The surface this nanobody covers is made mostly of helices and neighbouring loops, with hydrophobic side chains lying among polar and charged ones. It belongs to a glycerol-3-phosphate responsive antiterminator from Fusobacterium, possibly a single domain of that protein. All structures here are predicted, and every verdict on binding is computed from them rather than measured.

Target: MKIKSILERNPIIPAIKDNITLKKALNSNSELVFIILASIVNIKEYCDKLKEKKKIIYVHIDMIDGLNSTNNGIDYIMNTIKPDGILTTKSNVVAHAYKNNISVIQRFFILDTLSYEKALLNIKENKIAAAEIMPGLMPKIIKKLSQKTHIPIITGGLVKEKEDVINAIKAGALSVSTTETSLWEE

Starting nanobody: QVQLVESGGGLVQAGGSLRLSCAASGFTLPIKSMHWYRQAPGKEREWVAAIFVGLDLEHYADSVKGRFTISRDNAKNTVYLQMNSLKPEDTAVYYCNVVYKEYDEPPQTYWGQGTQVTVSA

Co-folded model of the target and the binder:
């Protein structure tokens, strides 16, 4: 499955963090959802419900309460919960996912020149399906990164308004992830 | 009955222009997004452009950005693709696609039958 075309068709990605946002995401127009906060107790229920609605599911492996994002934790998620892919900030998780043909979106927090340069180096390794640049209010950074790689760029974090989404996409992001449910009604 | 009818394809020399139309009928609720796809011989179908109605936003694949313009006529439920500066690589069957959500159902996609665009060198 090519994630690029999915991202192009789905400019807003619901980011699910609880049962309330899950219920709203089930009825959203987006084909793609992120689970950005969950626990070992509820992750299977979340994914099963989303699969009933034929959603494409990426799970933030770093943010599952009760589960470490070790190789065993990754394998448990992929073999038992069976999302379509994972989100992570961690390069060791990316390496394991790449080795095992697991689709991964890596999240990068851009705080300064050093973190920008590290993100660009990781993106250029071509081991990830897409890069999520955080926070989502940096069109200049999005533009610079999108011009330097064929890897899809998406963004998220602090995105609350429709104009935030429009500005990010015009800068070169394919999609914007957000917990702001009013934006999911677009 | 939901129907999508594409028109406006044809043969054109490189550097020329064509305007594709897709007339949509049979929808009882608002259309959420409208898309153009294309499929060249021996290749997979690829996304070209979209209008996301709620965002009032047009979006384009990199290969057509700056050359193609998607637009709509709300009164006629018609979406257009203005194709300028055409290249032989643009030769394909072009498909209209709409995303529509009926109450209590997952979003549905509907496809037209396609219109041929051929760009000669």
């Amino acid at each position: 499955m090519k994630i690029k075309s999915i991202l192009e068709r789905n400019p807003i990605i619901p980011a699910i963090k609880d049962n309330i946002t899950l219920k709203k995401a089930l009825n959203s127009n987006s084909e793609l959802v992120f689970i950005i906060l969950a626990s070992i107790v509820n992750i299977k229920e979340y994914c099963d419900k989303l699969k009933e609605k034929k959603k494409i599911i990426y799970v933030h492996i770093d943010m599952i309460d009760g589960l470490n994002s070790t190789n065993n934790g990754i394998d448990y998620i992929m073999n038992t919960i069976k999302p379509d892919g994972i989100l992570t900030t961690k390069s060791n998780v990316v390496a394991h996912a790449y080795k095992n043909n697991i689709s991964v979106i890596q999240r990068f927090f851009i705080l300064d020149t050093l973190s920008y340069e590290k993100a660009l180096l990781n993106i250029k390794e071509n081991k990830i399906a897409a890069a999520e640049i955080m926070p989502g209010l940096m069109p200049k950074i999005i533009k610079k990164l999108s011009q330097k790689t064929h890897i899809p760029i998406i963004t998220g974090g602090l995105v609350k308004e429709k104009e935030d989404v429009i500005n990010a996409i015009k800068a070169g992001a394919l999609s914007v992830s957000t917990t702001e449910t009013s934006l999911w009604e677009e | 009955q939901v129907q999508l009818v594409e028109s406006g394809g044809g043969l054109v020399q490189a550097g020329g222009s064509l305007r594709l139309s897709c007339a949509a009928s049979g929808f009882t609720l608002p259309i959420k997004s409208m898309h153009w796809y294309r499929q060249a011989p021996g290749k997979e179908r690829e996304w070209v452009a979209a209008i996301f109605v709620g965002l009032d936003l047009e979006h384009y694949a990199d290969s057509v950005k700056g050359r193609f313009t998607i637009s709509r006529d709300n009164a006629k439920n018609t979406v257009y693709l203005q194709m300028n500066s055409l290249k032989p690589e643009d030769t394909a069957v072009y498909y209209c696609n709409v995303v529509y959500k009926e109450y209590d159902e997952p979003p549905q996609t509907y496809w037209g039958q396609g219109t041929q665009v051929t760009v000669s060198a």

Numbering is sequential along each chain and follows no antibody scheme. Substitutions are always in the binder, and each variant is built on and compared with the running best.

What does L55->Q do, given that this CDR2 leucine rests against target P11, I12, K162 and V165?

Result: It is predicted to destabilize the complex greatly, and no reliable pose emerges. A polar amide probably suits this largely hydrophobic patch poorly.

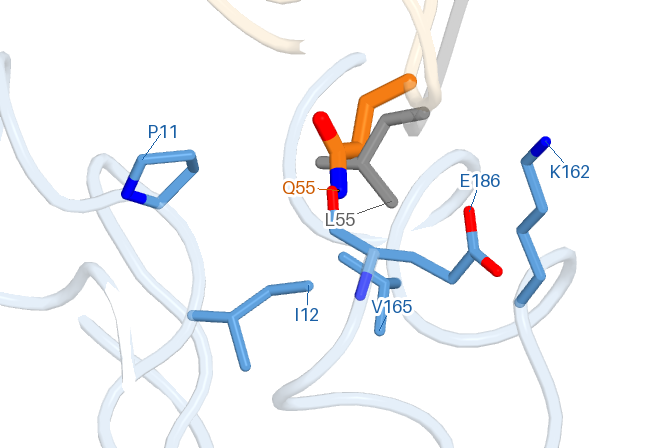
L55->Q beside target P11, I12, K162, V165 and E186, with the old side chain gray, the new one orange and the target blue. Only one of the repeated predictions is pictured each time, with dashes for its possible hydrogen bonds; the text counts only contacts that most of the models share.

How does K32->Q fare in CDR1, where the lysine lies against target N29?

Result: Predicted binding is essentially unchanged, so the starting design stays. The glutamine only grazes target N29, E185 and E186, while binder P107 gains contact with target S28. The positive charge seems dispensable at this stage.

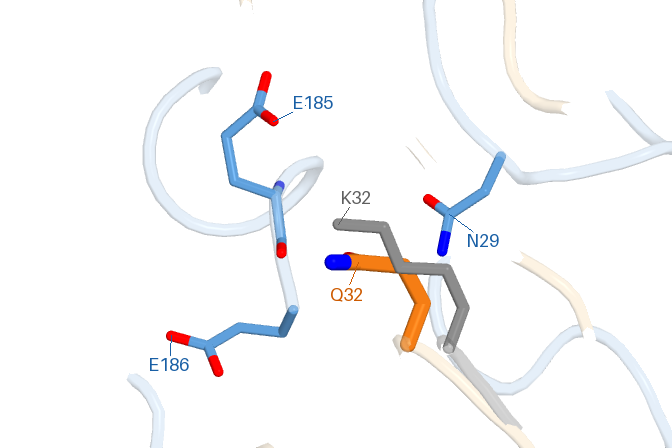
K32->Q with target N29, E185 and E186.

What follows from P30->G, at a CDR1 position with no lasting target contact?

Result: The variant is a better predicted binder and becomes the running best. The glycine also stays off the target, but binder L57 now reaches target I166. Freeing the backbone from proline's ring may let the loops settle differently.

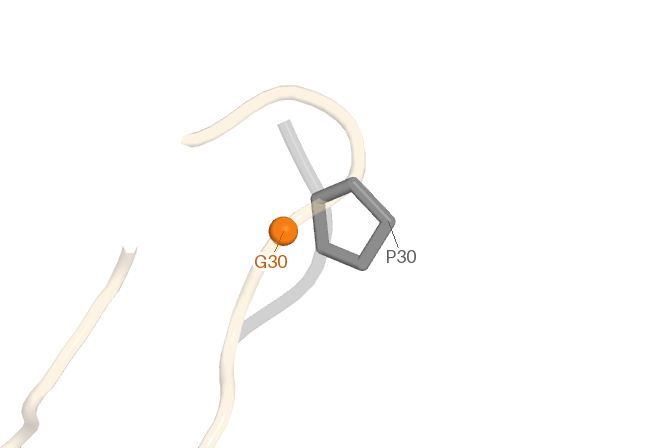
P30->G, with the old binder laid onto the new pose.

What happens with S33->W, H35->Y and H59->Q together? In CDR1, S33 brushes target R9 and H35 leans on it; in CDR2, H59 contacts target I169 and hydrogen-bonds to its backbone.

Result: Predicted binding is far poorer, with no trustworthy pose. Larger rings may crowd R9, or the histidine's bond may be missed; the causes cannot be separated.

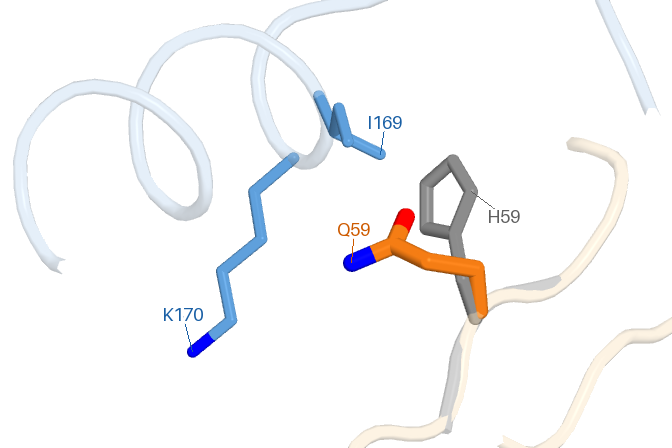
H59->Q with target I169 and K170, the variant laid onto the earlier pose.

Do E58->T in CDR2 and Y103->P and E105->R in CDR3 matter, when none of the old residues holds a steady target contact?

Result: Together they are predicted to stabilize the complex, and all are carried forward. The new residues make no steady contact either. Binder P107 gains target N27, while binder K65 comes near the like-charged target K4. The contacts do not readily explain the gain.

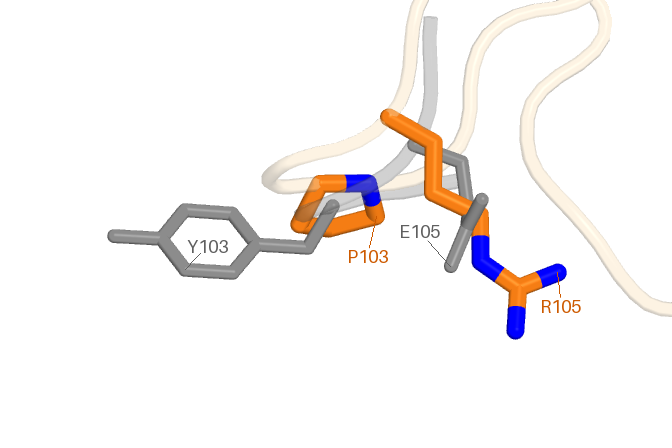
E105->R and Y103->P, with the old binder laid onto the new pose.

What about L29->S in CDR1, V53->I in CDR2 and R105->E in CDR3, again replacing residues without steady contacts?

Result: This is a poorer predicted binder and is set aside. The pose shifts, and E105 grazes target N27. Binder H35, K101 and P107 gain target R9, N29 and E31, respectively. However, binder K32 loses a hydrogen bond to the target E185 backbone, W47 loses target R9, and L55 loses target I12. The new contacts apparently fail to repay these losses.

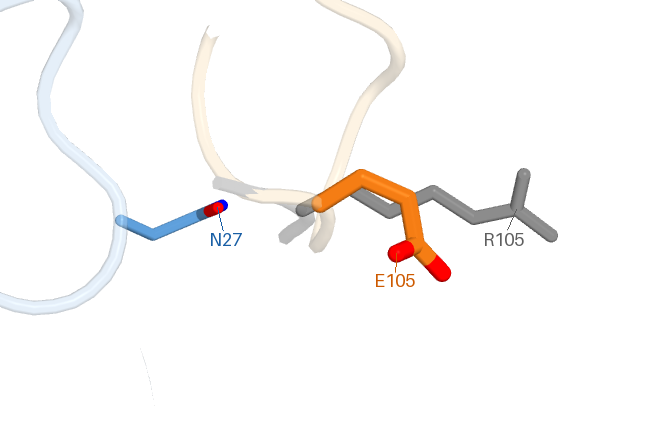
R105->E with target N27, the old binder laid onto the new pose.

How does CDR2 respond to F52->L, L55->G and L57->M? F52 covers target R9 and P11; L55 meets P11, I12, K162, V165 and I166; and L57 lies along I166, I169 and K170.

Result: The set is predicted to destabilize the complex severely, leaving no dependable pose. Losing both an aromatic ring and the side chain at 55 plausibly strips away much of the hydrophobic contact.

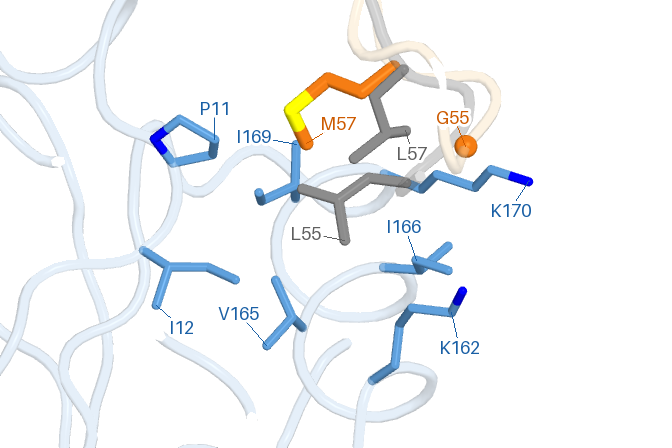
L57->M and L55->G laid onto the earlier pose, with target P11, I12, K162, V165, I166, I169 and K170.

What does R105->E do alone, when the arginine has no steady partner on the target?

Result: Predicted binding holds level, and the running best keeps its arginine. The glutamate merely brushes target N27. Charge here seems to matter little, so the earlier gain from the trio containing E105->R probably came from its companions.

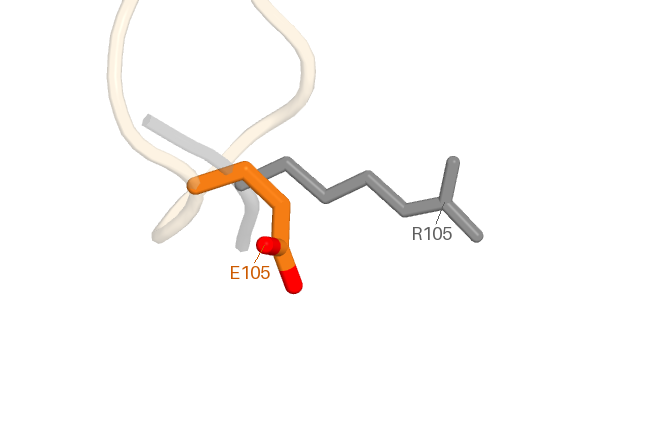
R105->E in close-up.

What comes of K32->H, L57->F and P107->M? K32 hydrogen-bonds to the target E185 backbone and touches E186, L57 contacts target I166, I169 and K170, and CDR3's P107 sits against target N27, S28 and N29.

Result: A far poorer predicted binder emerges. F57 keeps the leucine's partners, but H32 and M107 each contact only target N29. Binder L55 loses target I166, H59 loses target L174, and K65 moves away from target K4. Losing the lysine's bond and the proline's close fit may both contribute.

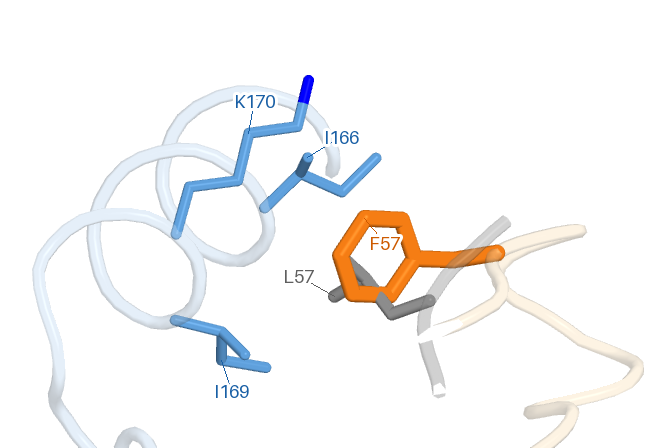
L57->F with target I166, I169 and K170.

How do L29->S, R105->E and CDR3's T109->R fare, given that none of the old residues steadily touches the target?

Result: The combination is predicted to stabilize the complex and becomes the running best. R109 hydrogen-bonds to the target N29 backbone, E105 grazes target N27, and S29 stays clear. Arginine's long reach is a plausible source of the gain, though no variant tests it alone.

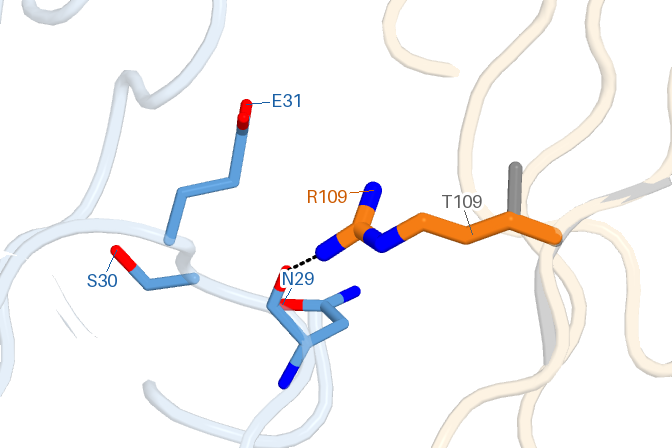
T109->R with target N29, S30 and E31.

What is the effect of K32->E, L55->M and P106->D? K32 engages target E185 and E186, L55 occupies the patch around target I12 and V165, and CDR3's P106 skims target N27.

Result: Predicted binding drops steeply, and the variant is dropped. M55 keeps the leucine's partners, D106 forms a salt bridge with target K53, and binder D104 leaves the like-charged target E185. However, E32 loses the backbone bond and rests on target N29. Repulsion by the target's glutamates may contribute, as may the lost rigidity of proline.

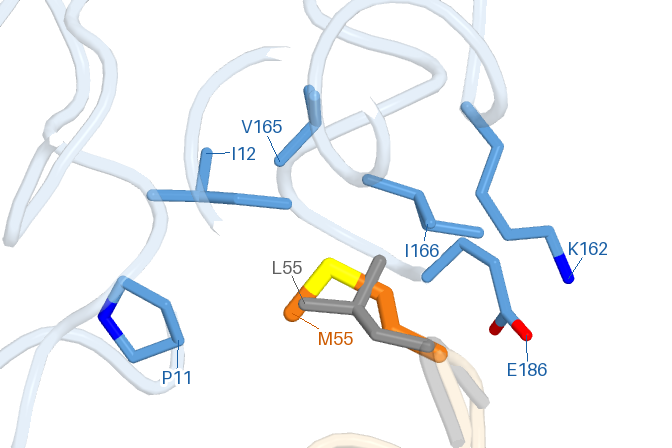
L55->M with target P11, I12, K162, V165, I166 and E186.

Where do L57->D, D104->E and P106->Y lead? L57 rests on target I166, I169 and K170, CDR3's D104 is near target E185, and P106 lightly touches target N27.

Result: They are predicted to destabilize the complex sharply, and no credible pose is found. A carboxylate against the isoleucines is a likely cost, though the bulky tyrosine could also interfere.

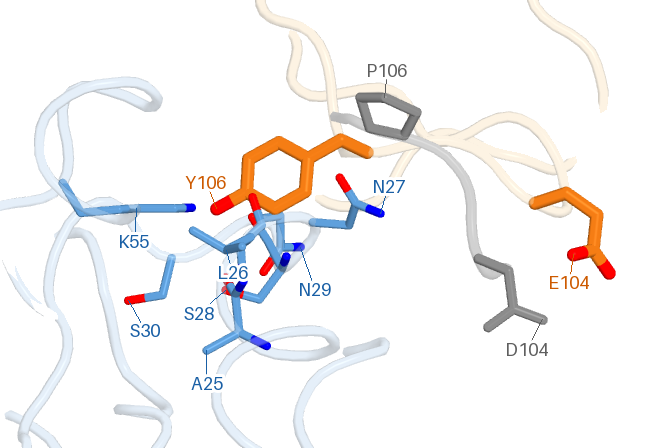
P106->Y and D104->E laid onto the earlier pose, with target A25 through S30 and K55.

What about G54->L, L57->F and P106->L? CDR2's G54 makes a backbone hydrogen bond to target K162, while L57 and P106 have the contacts just described.

Result: The variant is a poorer predicted binder. L54 preserves the bond and L106 settles against target N27. F57 now touches target P11 and I169, giving up I166 and K170, and binder L55 also loses I166. The added bulk may disturb how CDR2 sits.

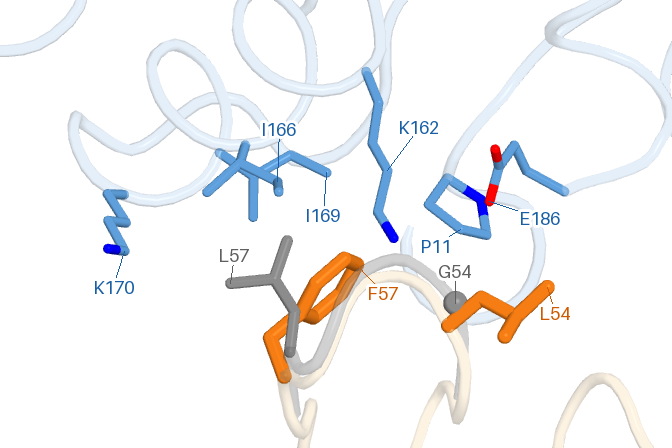
L57->F and G54->L with target P11, K162, I166, I169, K170 and E186.

How do F52->Y, G54->N and H59->L compare? F52 covers target R9 and P11, G54 bonds to target K162, and H59 contacts target E8, I169 and L174 while hydrogen-bonding to the E8 backbone.

Result: Predicted binding is about the same, and nothing is carried forward. Y52 keeps target P11 and hydrogen-bonds to the R9 backbone, N54 only skims target K162 and E186, and L59 meets P11. Binder L55 trades target P11, V165 and I166 for E186, and P106 closes on target N27. Gains and losses seem to cancel.

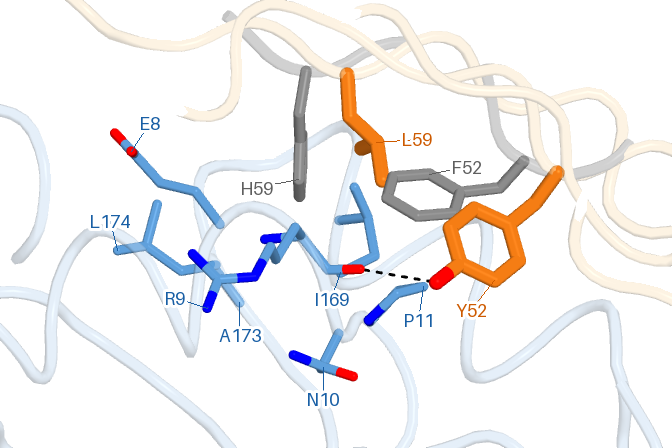
H59->L and F52->Y with target E8, R9, N10, P11, I169, A173 and L174.

Do V53->I, D56->G and D104->G change anything? The first two sites, in CDR2, lack steady contacts, and D104 lies near the like-charged target E185.

Result: The complex is predicted to be about as stable, so the running best stands. I53 and G56 stay off the target, and G104 grazes E185. Removing the like-charge pairing brings no evident benefit in this combination.

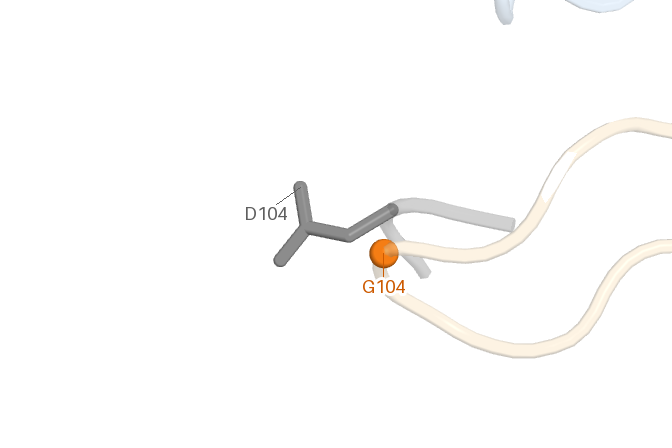
D104->G in close-up.

The overall best carries L29->S, P30->G, E58->T, Y103->P and T109->R, with position 105 back at glutamate. It is a far better predicted binder than the start, and its interface is modelled with confidence.

Final nanobody: QVQLVESGGGLVQAGGSLRLSCAASGFTSGIKSMHWYRQAPGKEREWVAAIFVGLDLTHYADSVKGRFTISRDNAKNTVYLQMNSLKPEDTAVYYCNVVYKEPDEPPQRYWGQGTQVTVSA

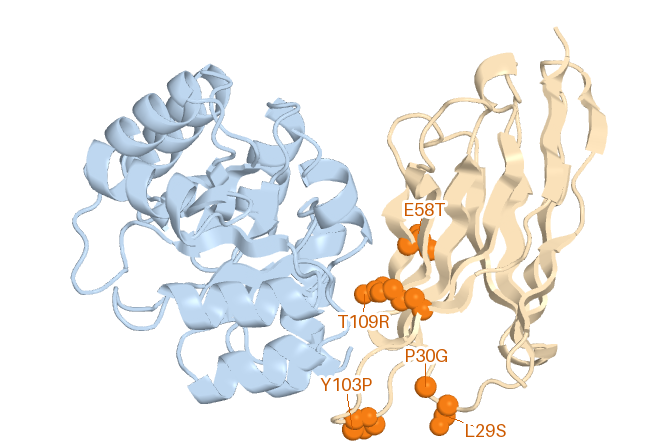
The final complex, with the target pale blue, the binder pale orange and side chains that differ from the start as orange spheres.

For this target, the predictions favor a hydrophobic CDR2: leucine at 55 against target P11, I12 and V165, leucine at 57 along target I166 and I169, and an aromatic ring at 52 near target R9 and P11. Binder W47 and H59 extend this contact toward target E8, although leucine at 59 is tolerated in one combination.

Around that centre, the favored design uses long, basic side chains: K32 and K101 toward target E185, and R109 toward the target N29 backbone. Binder P107 fits the target's N27 to N29 loop, and framework D62 pairs with target K4. Glycine at binder position 30 helps without touching the target.

The clearest thing to avoid is glutamine at 55. On the weaker evidence of combined substitutions, the predictions also disfavor glycine at 55, aspartate or phenylalanine at 57, histidine or glutamate at 32, and larger rings at 33 and 35.